Designing a minibinder against a bacterial methionine--tRNA ligase

The binder covered a surface made mostly of loops, together with a short stretch of strand. This surface offered exposed leucine and methionine side chains, bordered by lysines, an arginine and a loop rich in small polar residues. The target was methionine--tRNA ligase from candidate-phylum bacteria, possibly just one domain of the enzyme.

Target sequence: MEFKPEITLKDFEKLDIRVATVLEASVVEGSDKLIRLVFDLGNGVKRQILTGMAKWYSPLDCIGKQTLILANLAPRKMMGLFSEGMLLSVGSDNNSKPILILLEDKVENGEEVH

The starting binder had 72 residues in three helices: MSEEYKKRREELKRKAEELASAAKTEDEADDAFYEAWEFYSDNALDSRMATWYFAVQQEIFDKLYERIRAAR

This is the structural model for those sequences.
């Protein structure tokens, strides 16, 4: 196993990783790979994220899950929709489903990972 | 890094560069961005390539958008 190069705590501080719950989920027209998720970050704050999980998950499978998102990526446009962050997950290979990182217990949406 | 991973990284990057070089408008760049990501999705060896690829794809396409906007 080879680790990535060392970083400082100041580098880590640049990442805005938040707890969020999937509020809405839908298919993406024209794509058999993308799912559109709208995350609730609490206090009326939402983030739309496009994620490549459609082979393994339906939109219904995603709704209500509390997971971790990287909230401060610059928005990117795909299939006419903006993705405003990145869902954190674990995968093994291109034939295995990506594994969501779920919290042991519910916490308030918007809580910062440290 | 194994030779297999190094070769696949080069292939994924080359494909993204090829698609980006063919795009002349923002709409074409948007389509190329998705197509590059789709190629990655179909051809990555495993999830360990993910954040590396997303960073590389982002860098390539940020430069493309800059060139397109500068040419308008």
């Amino acid at each position: 196993m080879e680790f990535k190069p060392e970083i400082t705590l100041k580098d880590f501080e640049k990442l805005d990783i938040r707890v969020a719950t999937v509020l809405e989920a839908s298919v993406v027209e024209g794509s058999d790979k993308l799912i559109r998720l709208v995350f609730d970050l609490g206090n009326g704050v939402k983030r739309q994220i496009l994620t490549g999980m459609a082979k393994w998950y339906s939109p219904l499978d995603c709704i209500g899950k509390q997971t971790l998102i990287l909230a401060n990526l610059a928005p990117r446009k795909m299939m006419g929709l903006f993705s405003e962050g990145m869902l954190l997950s674990v995968g093994s290979d291109n034939n295995s489903k990506p594994i969501l990182i779920l919290l042991e217990d519910k916490v308030e949406n918007g809580e910062e990972v440290h | 890094m194994s030779e297999e991973y190094k070769k696949r990284r080069e292939e994924l990057k080359r494909k993204a560069e090829e698609l980006a070089s063919a795009a002349k408008t923002e709409d074409e760049a948007d389509d190329a961005f998705y197509e590059a990501w789709e190629f990655y999705s179909d051809n990555a060896l495993d999830s360990r390539m993910a954040t590396w690829y997303f960073a590389v794809q982002q860098e390539i396409f940020d430069k493309l958008y800059e060139r397109i906007r500068a040419a308008r």

Its second helix lay against target S31, K33, L34 and K77 to M79. The following loop ran beside target D93 and N94, and the third helix reached target G91, M86 and R76. All structures and outcomes here were computed by modelling, and none was measured. Each variant was made from, and compared with, the best design so far, called the reference. All substitutions were in the binder.

1. The first variant combined D46E and S47V. Loop residue D46 had rested against target D93, while S47, early in the third helix, had packed on target G91 and hydrogen-bonded to its backbone. Predicted affinity was lower. E46 only grazed the target loop, and V47 kept the packing without the hydrogen bond. Valine has no hydroxyl to offer the backbone, a plausible cost, although the substitutions were not separated.

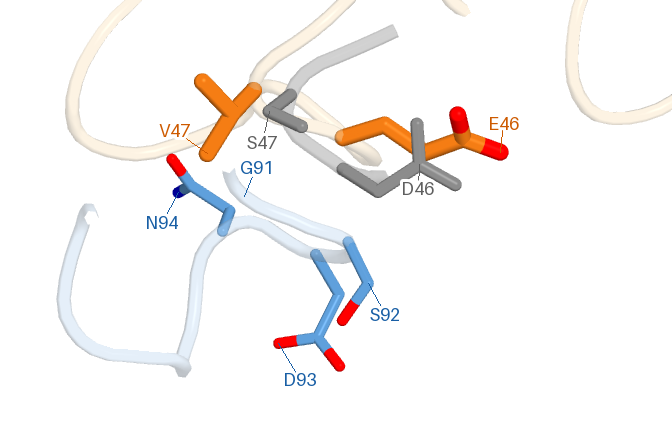
S47V and D46E beside target G91 to N94, with old side chains in gray, new ones in orange and target residues in blue. Each close-up shows one of several predicted models, with close polar atoms joined by dashes; only those that persist from model to model count as bonds in the text.

2. D30E, D42S and S47M came together. In the second helix, D30 and D42 had formed salt bridges with target K77 and K33 respectively, and S47 had bonded to target G91. The variant ranked far worse. It could not be placed reliably on the target, so its contacts were unknown. Removing a charge and a hydroxyl from polar pairings may have been too much at once.

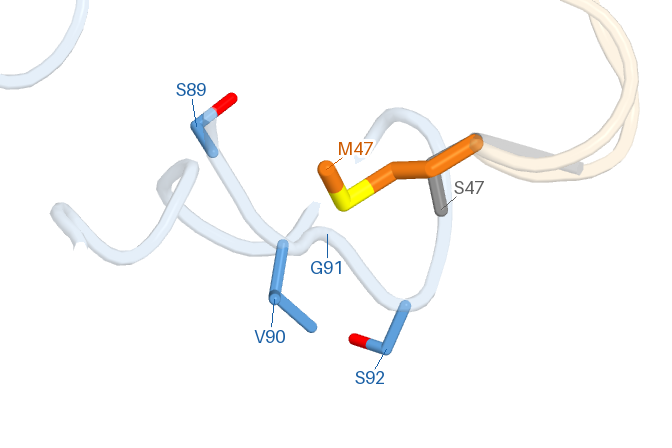
S47M near target S89 to S92, with the variant laid onto the earlier design's pose.

3. A44S, L45Y and D46N altered the binder's loop. A44 had made a backbone hydrogen bond to target N94, L45 had brushed target D93 and N94, and D46 had leaned on D93. The ranking was essentially unchanged. S44 and N46 made only glancing contact, and Y45 had no consistent partner, suggesting that the original loop contacts contributed little.

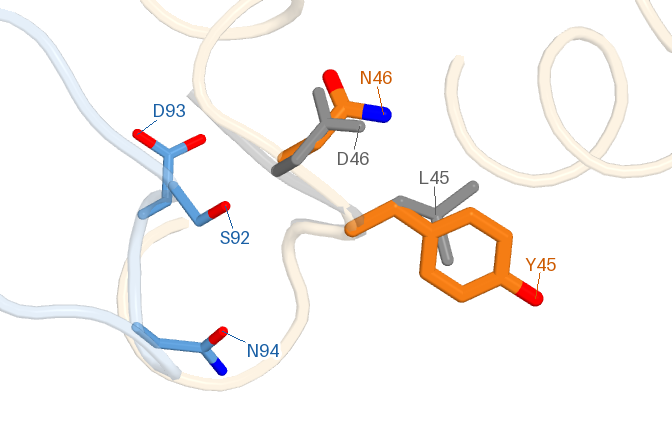
D46N and L45Y near target S92, D93 and N94.

4. F33L was paired with D46N. F33, in the second helix, had packed against target M78, and D46 against target D93. This variant was expected to be a weaker binder. N46 still met D93, but L33 left M78 and only skimmed target K77. Since D46N had been tolerated in variant 3, the likelier cause was losing the aromatic ring, whose broad face suits a methionine.

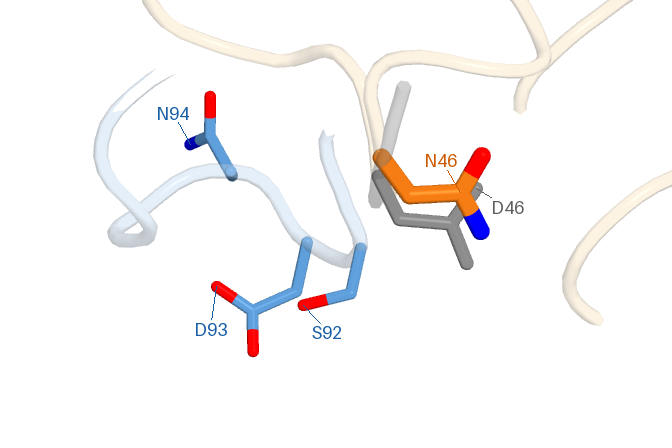
D46N beside target S92, D93 and N94.

5. Q58Y changed a third-helix glutamine that had packed on target R76 and hydrogen-bonded to it. Predicted affinity was higher, and the variant became the reference. Y58 packed on R76 and formed a hydrogen bond to it involving backbone. An aromatic ring can cover the long, flat side chain of arginine, which probably explained the gain. The gain came despite losses elsewhere: the salt bridge from D30 to target K77, and the packing of W37 on target M78 and D46 on target D93.

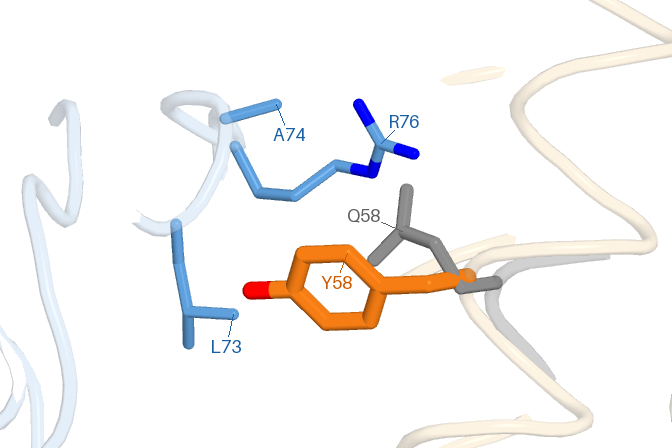
Q58Y with target L73, A74 and R76.

6. R69K exchanged one positive residue for another near the end of the third helix, where R69 had no consistent contact with the target. The variant ranked about the same, and the reference stayed. K69 also had no partner, as suited a neutral result.

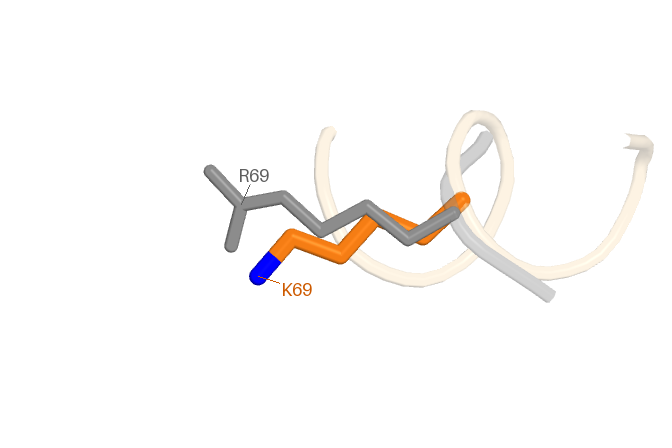
R69K, with no target residue close enough to be drawn.

7. Y40G, D62E and R69K were made together. Only D62, in the third helix, had engaged the target, through a salt bridge with R76. The variant ranked better, and all three substitutions were carried forward. G40 and K69 stayed clear of the target, and E62 merely grazed R76. Elsewhere, W37 regained target M78, A44 made a backbone hydrogen bond to target N94, and R48 bonded to the backbone of target E2. As R69K alone had been neutral, Y40G or D62E may have let the binder settle differently.

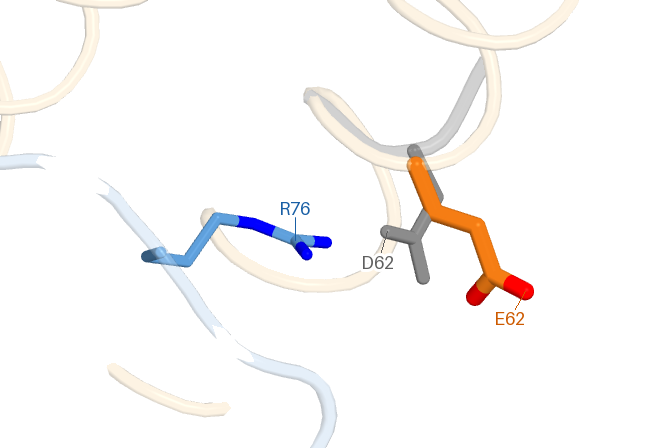
D62E beside target R76.

8. R9K and S21E in the first helix were joined by E35R in the second. None of the old residues had a steady partner on the target. Predicted affinity hardly moved, and the reference was kept. The new residues also stayed out of contact. D46 returned to target D93, while E38 lost both a salt bridge with target K33 and its unfavorable closeness to target D32, changes that may have offset one another.

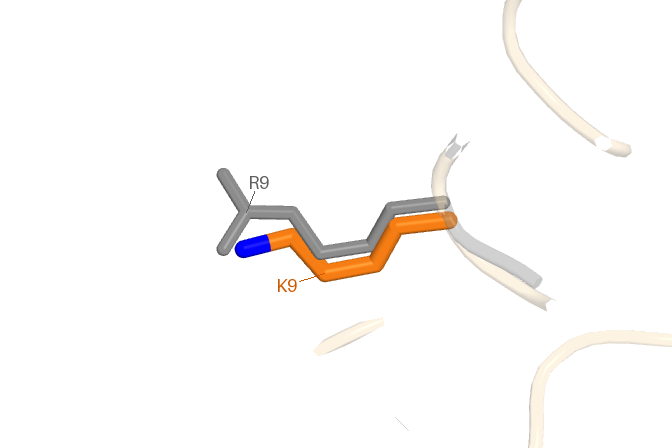
R9K, with no target residue near enough to be shown.

9. The next variant carried D42K, R48K and Y65F. D42 had paired with target K33, R48 had bonded to the backbone of target E2, and Y65, in the third helix, had packed on target R76. It was expected to be a far weaker binder, and no dependable arrangement of the complex emerged. Placing lysine opposite lysine, where a salt bridge had been, was the most obvious suspect, but the other substitutions could not be cleared.

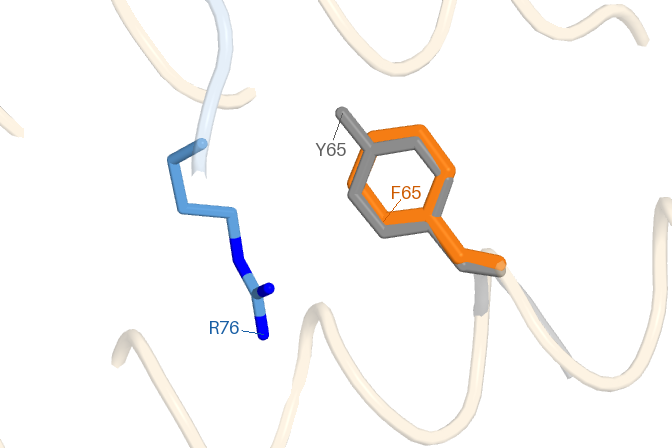
Y65F near target R76, with the variant superimposed on the earlier design's pose.

10. D46S shortened a loop residue that by now only brushed target S92 and N94. The ranking held level, and the substitution was not kept. S46 made slight contact with N94, so the negative charge appeared dispensable.

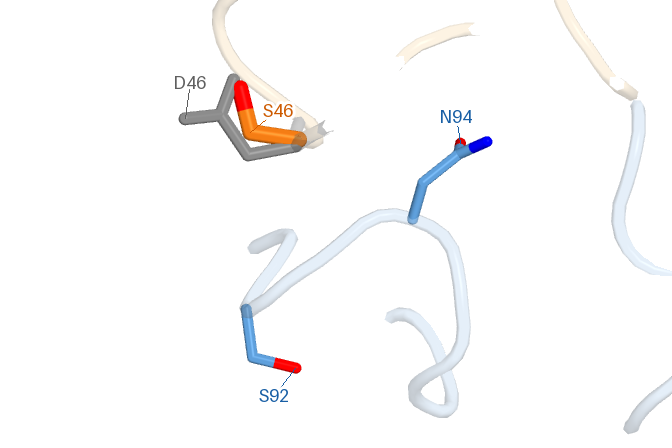
D46S beside target S92 and N94.

11. D46L replaced the same aspartate, at the fringe of target S92 and N94, with leucine. This variant ranked lower. L46 brushed the same residues, so contacts did not explain the difference. With serine and asparagine apparently tolerated, the position may prefer a small polar side chain to a greasy one left beside a polar loop.

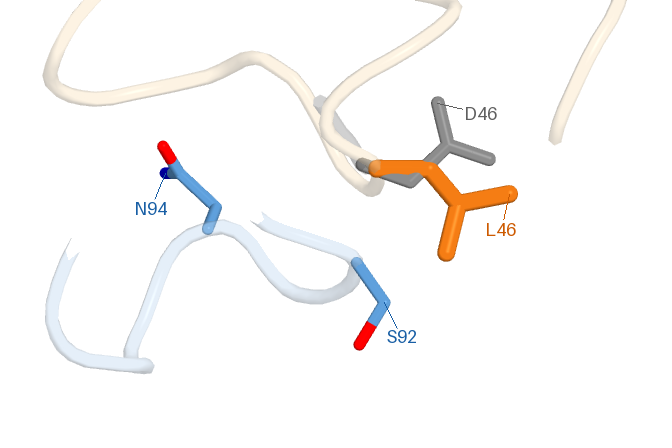
D46L beside target S92 and N94.

12. Y34M was combined with A50S. Y34, in the second helix, had hydrogen-bonded to target S31 and packed on target L34, M78 and M79, whereas third-helix A50 had no regular contact. Predicted affinity was lower. M34 kept the hydrophobic packing but lost the bond to S31, and S50 gained one to target N94. The missing tyrosine hydroxyl was a plausible cause, though A50S might have contributed.

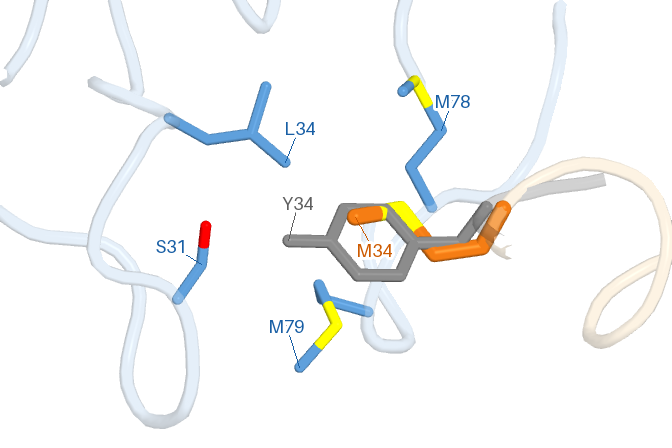
Y34M among target S31, L34, M78 and M79.

13. Y34R, A50V and E62A followed. Y34 had bridged target S31 and the hydrophobic patch, A50 had been out of contact, and E62 had skimmed target R76. The variant ranked far lower, and its placement on the target was too uncertain to read. A charged arginine would be a poor match for leucine and methionines, but that remained an inference from a triple substitution.

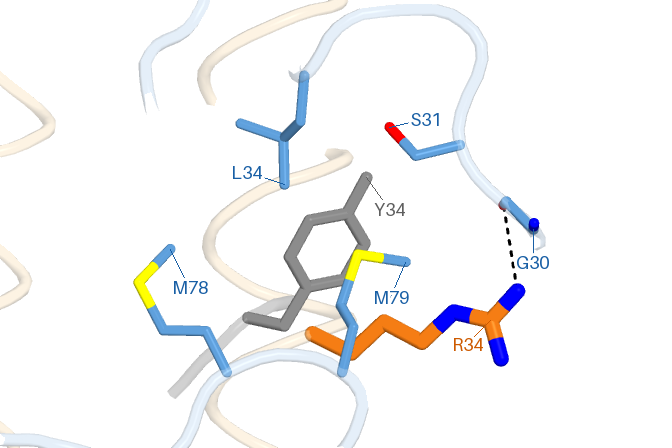
Y34R near target G30, S31, L34, M78 and M79.

14. E35R, G40F and A50S changed positions without lasting target contacts. The result was expected to be a weaker binder. The new side chains found no partners, but W37 lost target M78, and E38 lost its salt bridge with target K33 and its closeness to target D32. The E38 changes had also appeared, without penalty, in variant 8. Restoring bulk at position 40 may have disturbed nearby W37, although A50S was again a possible contributor.

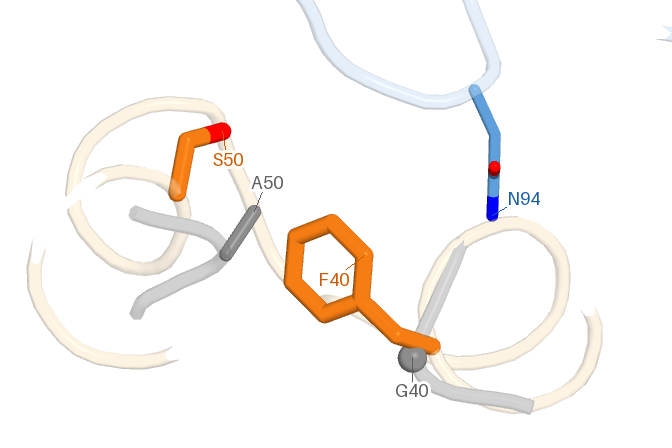
G40F and A50S, shown with target N94.

15. Y58L and F61M replaced two aromatic residues in the third helix. Y58 had packed on target L73, A74 and R76, with backbone-mediated hydrogen bonds to the latter two, and F61 had grazed R76. The variant ranked worse. L58 retained only packing on R76, and M61 remained marginal. Y65 also lost target R76, and E38 its salt bridge with target K33. Together with variant 5, this suggested that tyrosine's ring and polar bonding suited position 58 better than hydrophobicity alone.

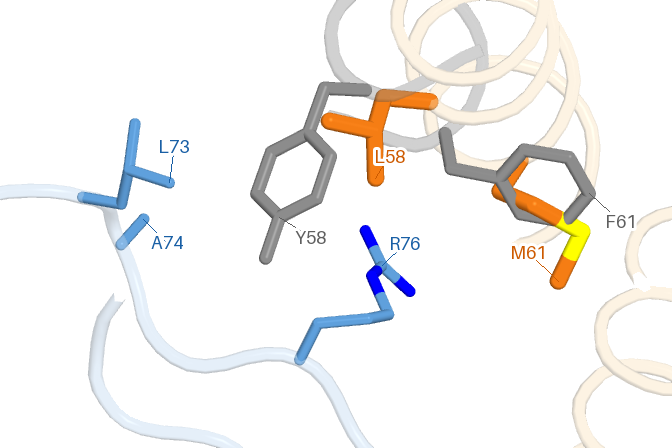
Y58L and F61M near target L73, A74 and R76.

16. Y34W alone exchanged the tyrosine that bonded to target S31 and rested on target L34, M78 and M79. Predicted affinity was lower. Like methionine, tryptophan preserved the packing but lost the hydrogen bond. This single substitution gave the clearest evidence for tyrosine here, probably because its ring covered the patch while its hydroxyl reached S31.

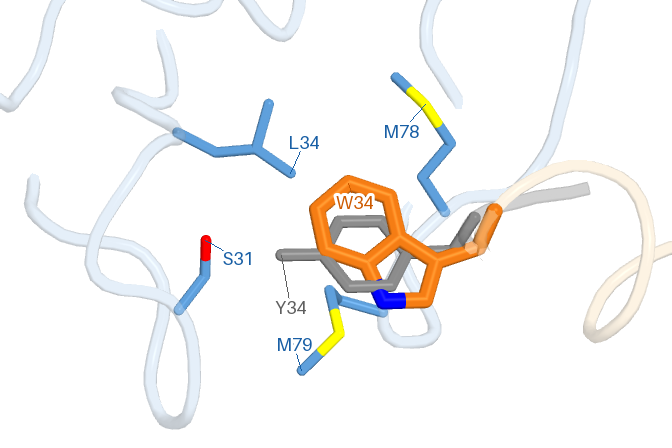
Y34W among target S31, L34, M78 and M79.

17. L45G and F61W changed peripheral residues: L45 had brushed target D93 and N94, and F61 target R76. The variant ranked higher and became the reference. Both new residues remained just as marginal, while S41 lost its packing on target K33 and A44 its bond to target N94. The contacts did not account for the gain. Glycine may have eased the loop's turn, or tryptophan may have supported neighboring side chains.

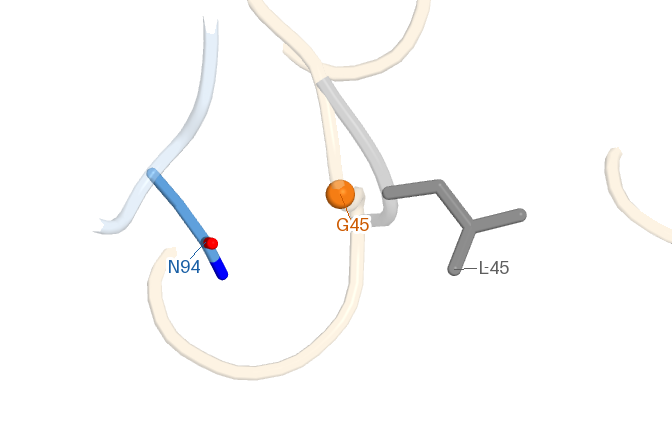
L45G near target N94.

18. G45D, D46E and Y65R were introduced together. G45 and D46 had lain at the edge of the target loop around D93, and Y65 had packed on target R76. This variant was expected to be a weaker binder. D45 and E46 stayed peripheral, while R65 brought a positive charge close to R76. Replacing ring packing with repulsion was a likely cost, though the loop changes near acidic target D93 may also have mattered.

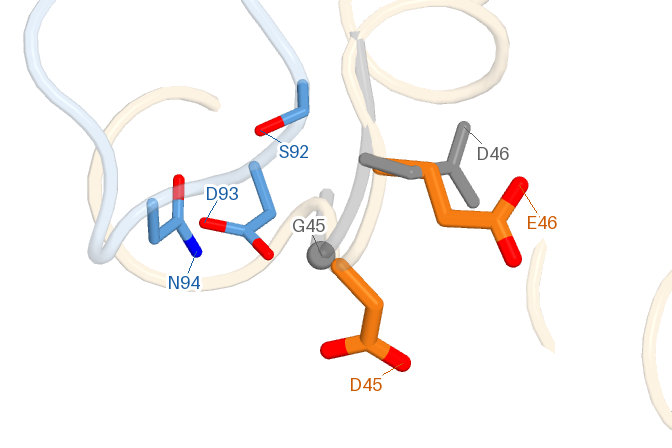
G45D and D46E beside target S92, D93 and N94.

19. F33P replaced the phenylalanine that now packed on target R76 and M78. Predicted affinity was far lower. P33 had no stable contact, D30 lost its packing on target K77, and Y58 lost target L73 and its backbone bond to R76. A salt bridge from D30 to K77 and new bonds from binder D31 to the backbone of target M79 and G80 did not compensate. Proline removed the ring and probably distorted the helix too.

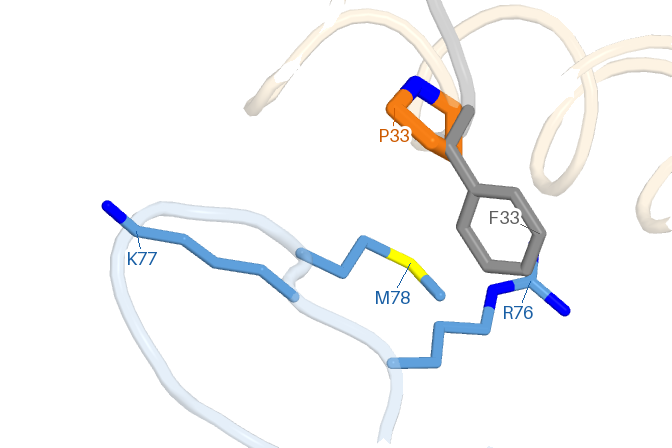
F33P near target R76, K77 and M78.

The best design was variant 17, which carried Y40G, L45G, Q58Y, F61W, D62E and R69K. It ranked far better than the start, and its interface was predicted with confidence.

Final sequence: MSEEYKKRREELKRKAEELASAAKTEDEADDAFYEAWEFGSDNAGDSRMATWYFAVQYEIWEKLYERIKAAR

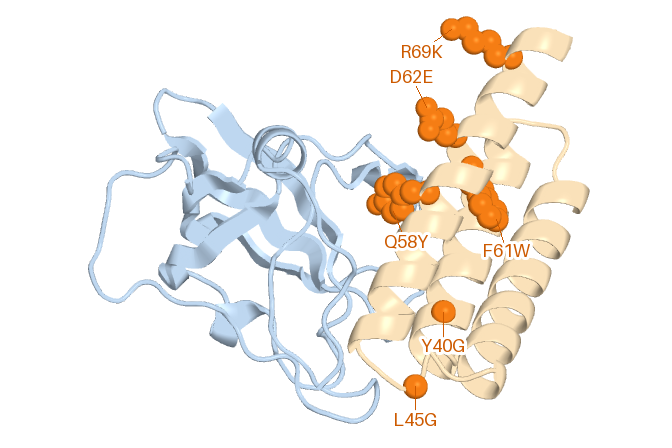
The final complex, with the target in pale blue, the binder in pale orange and side chains that differ from the start as orange spheres.

For this target, the predictions favored aromatic side chains around M78 and R76. Binder F33 touched both, and Y34 covered target L34, M78 and M79 while bonding to target S31. Binder W37, never substituted, packed on target K33, L34, G52 and M78. Tyrosine at binder position 58 was the only gain traced to a single substitution, and it shared target R76 with Y65.

Polar residues framed this core: binder E38 and D42 paired with target K33, while binder S47 and R48 bonded to the backbone of target G91 and E2. Keeping them appeared prudent, although none was tested alone. Small polar residues suited position 46, and the glycines at 40 and 45 arrived with gains that could not be assigned to them individually.

The predictions argued against proline or a smaller side chain at binder position 33, replacing either tyrosine at 34 or 58, leucine at 46, and, less directly, positive charges facing target K33 or R76.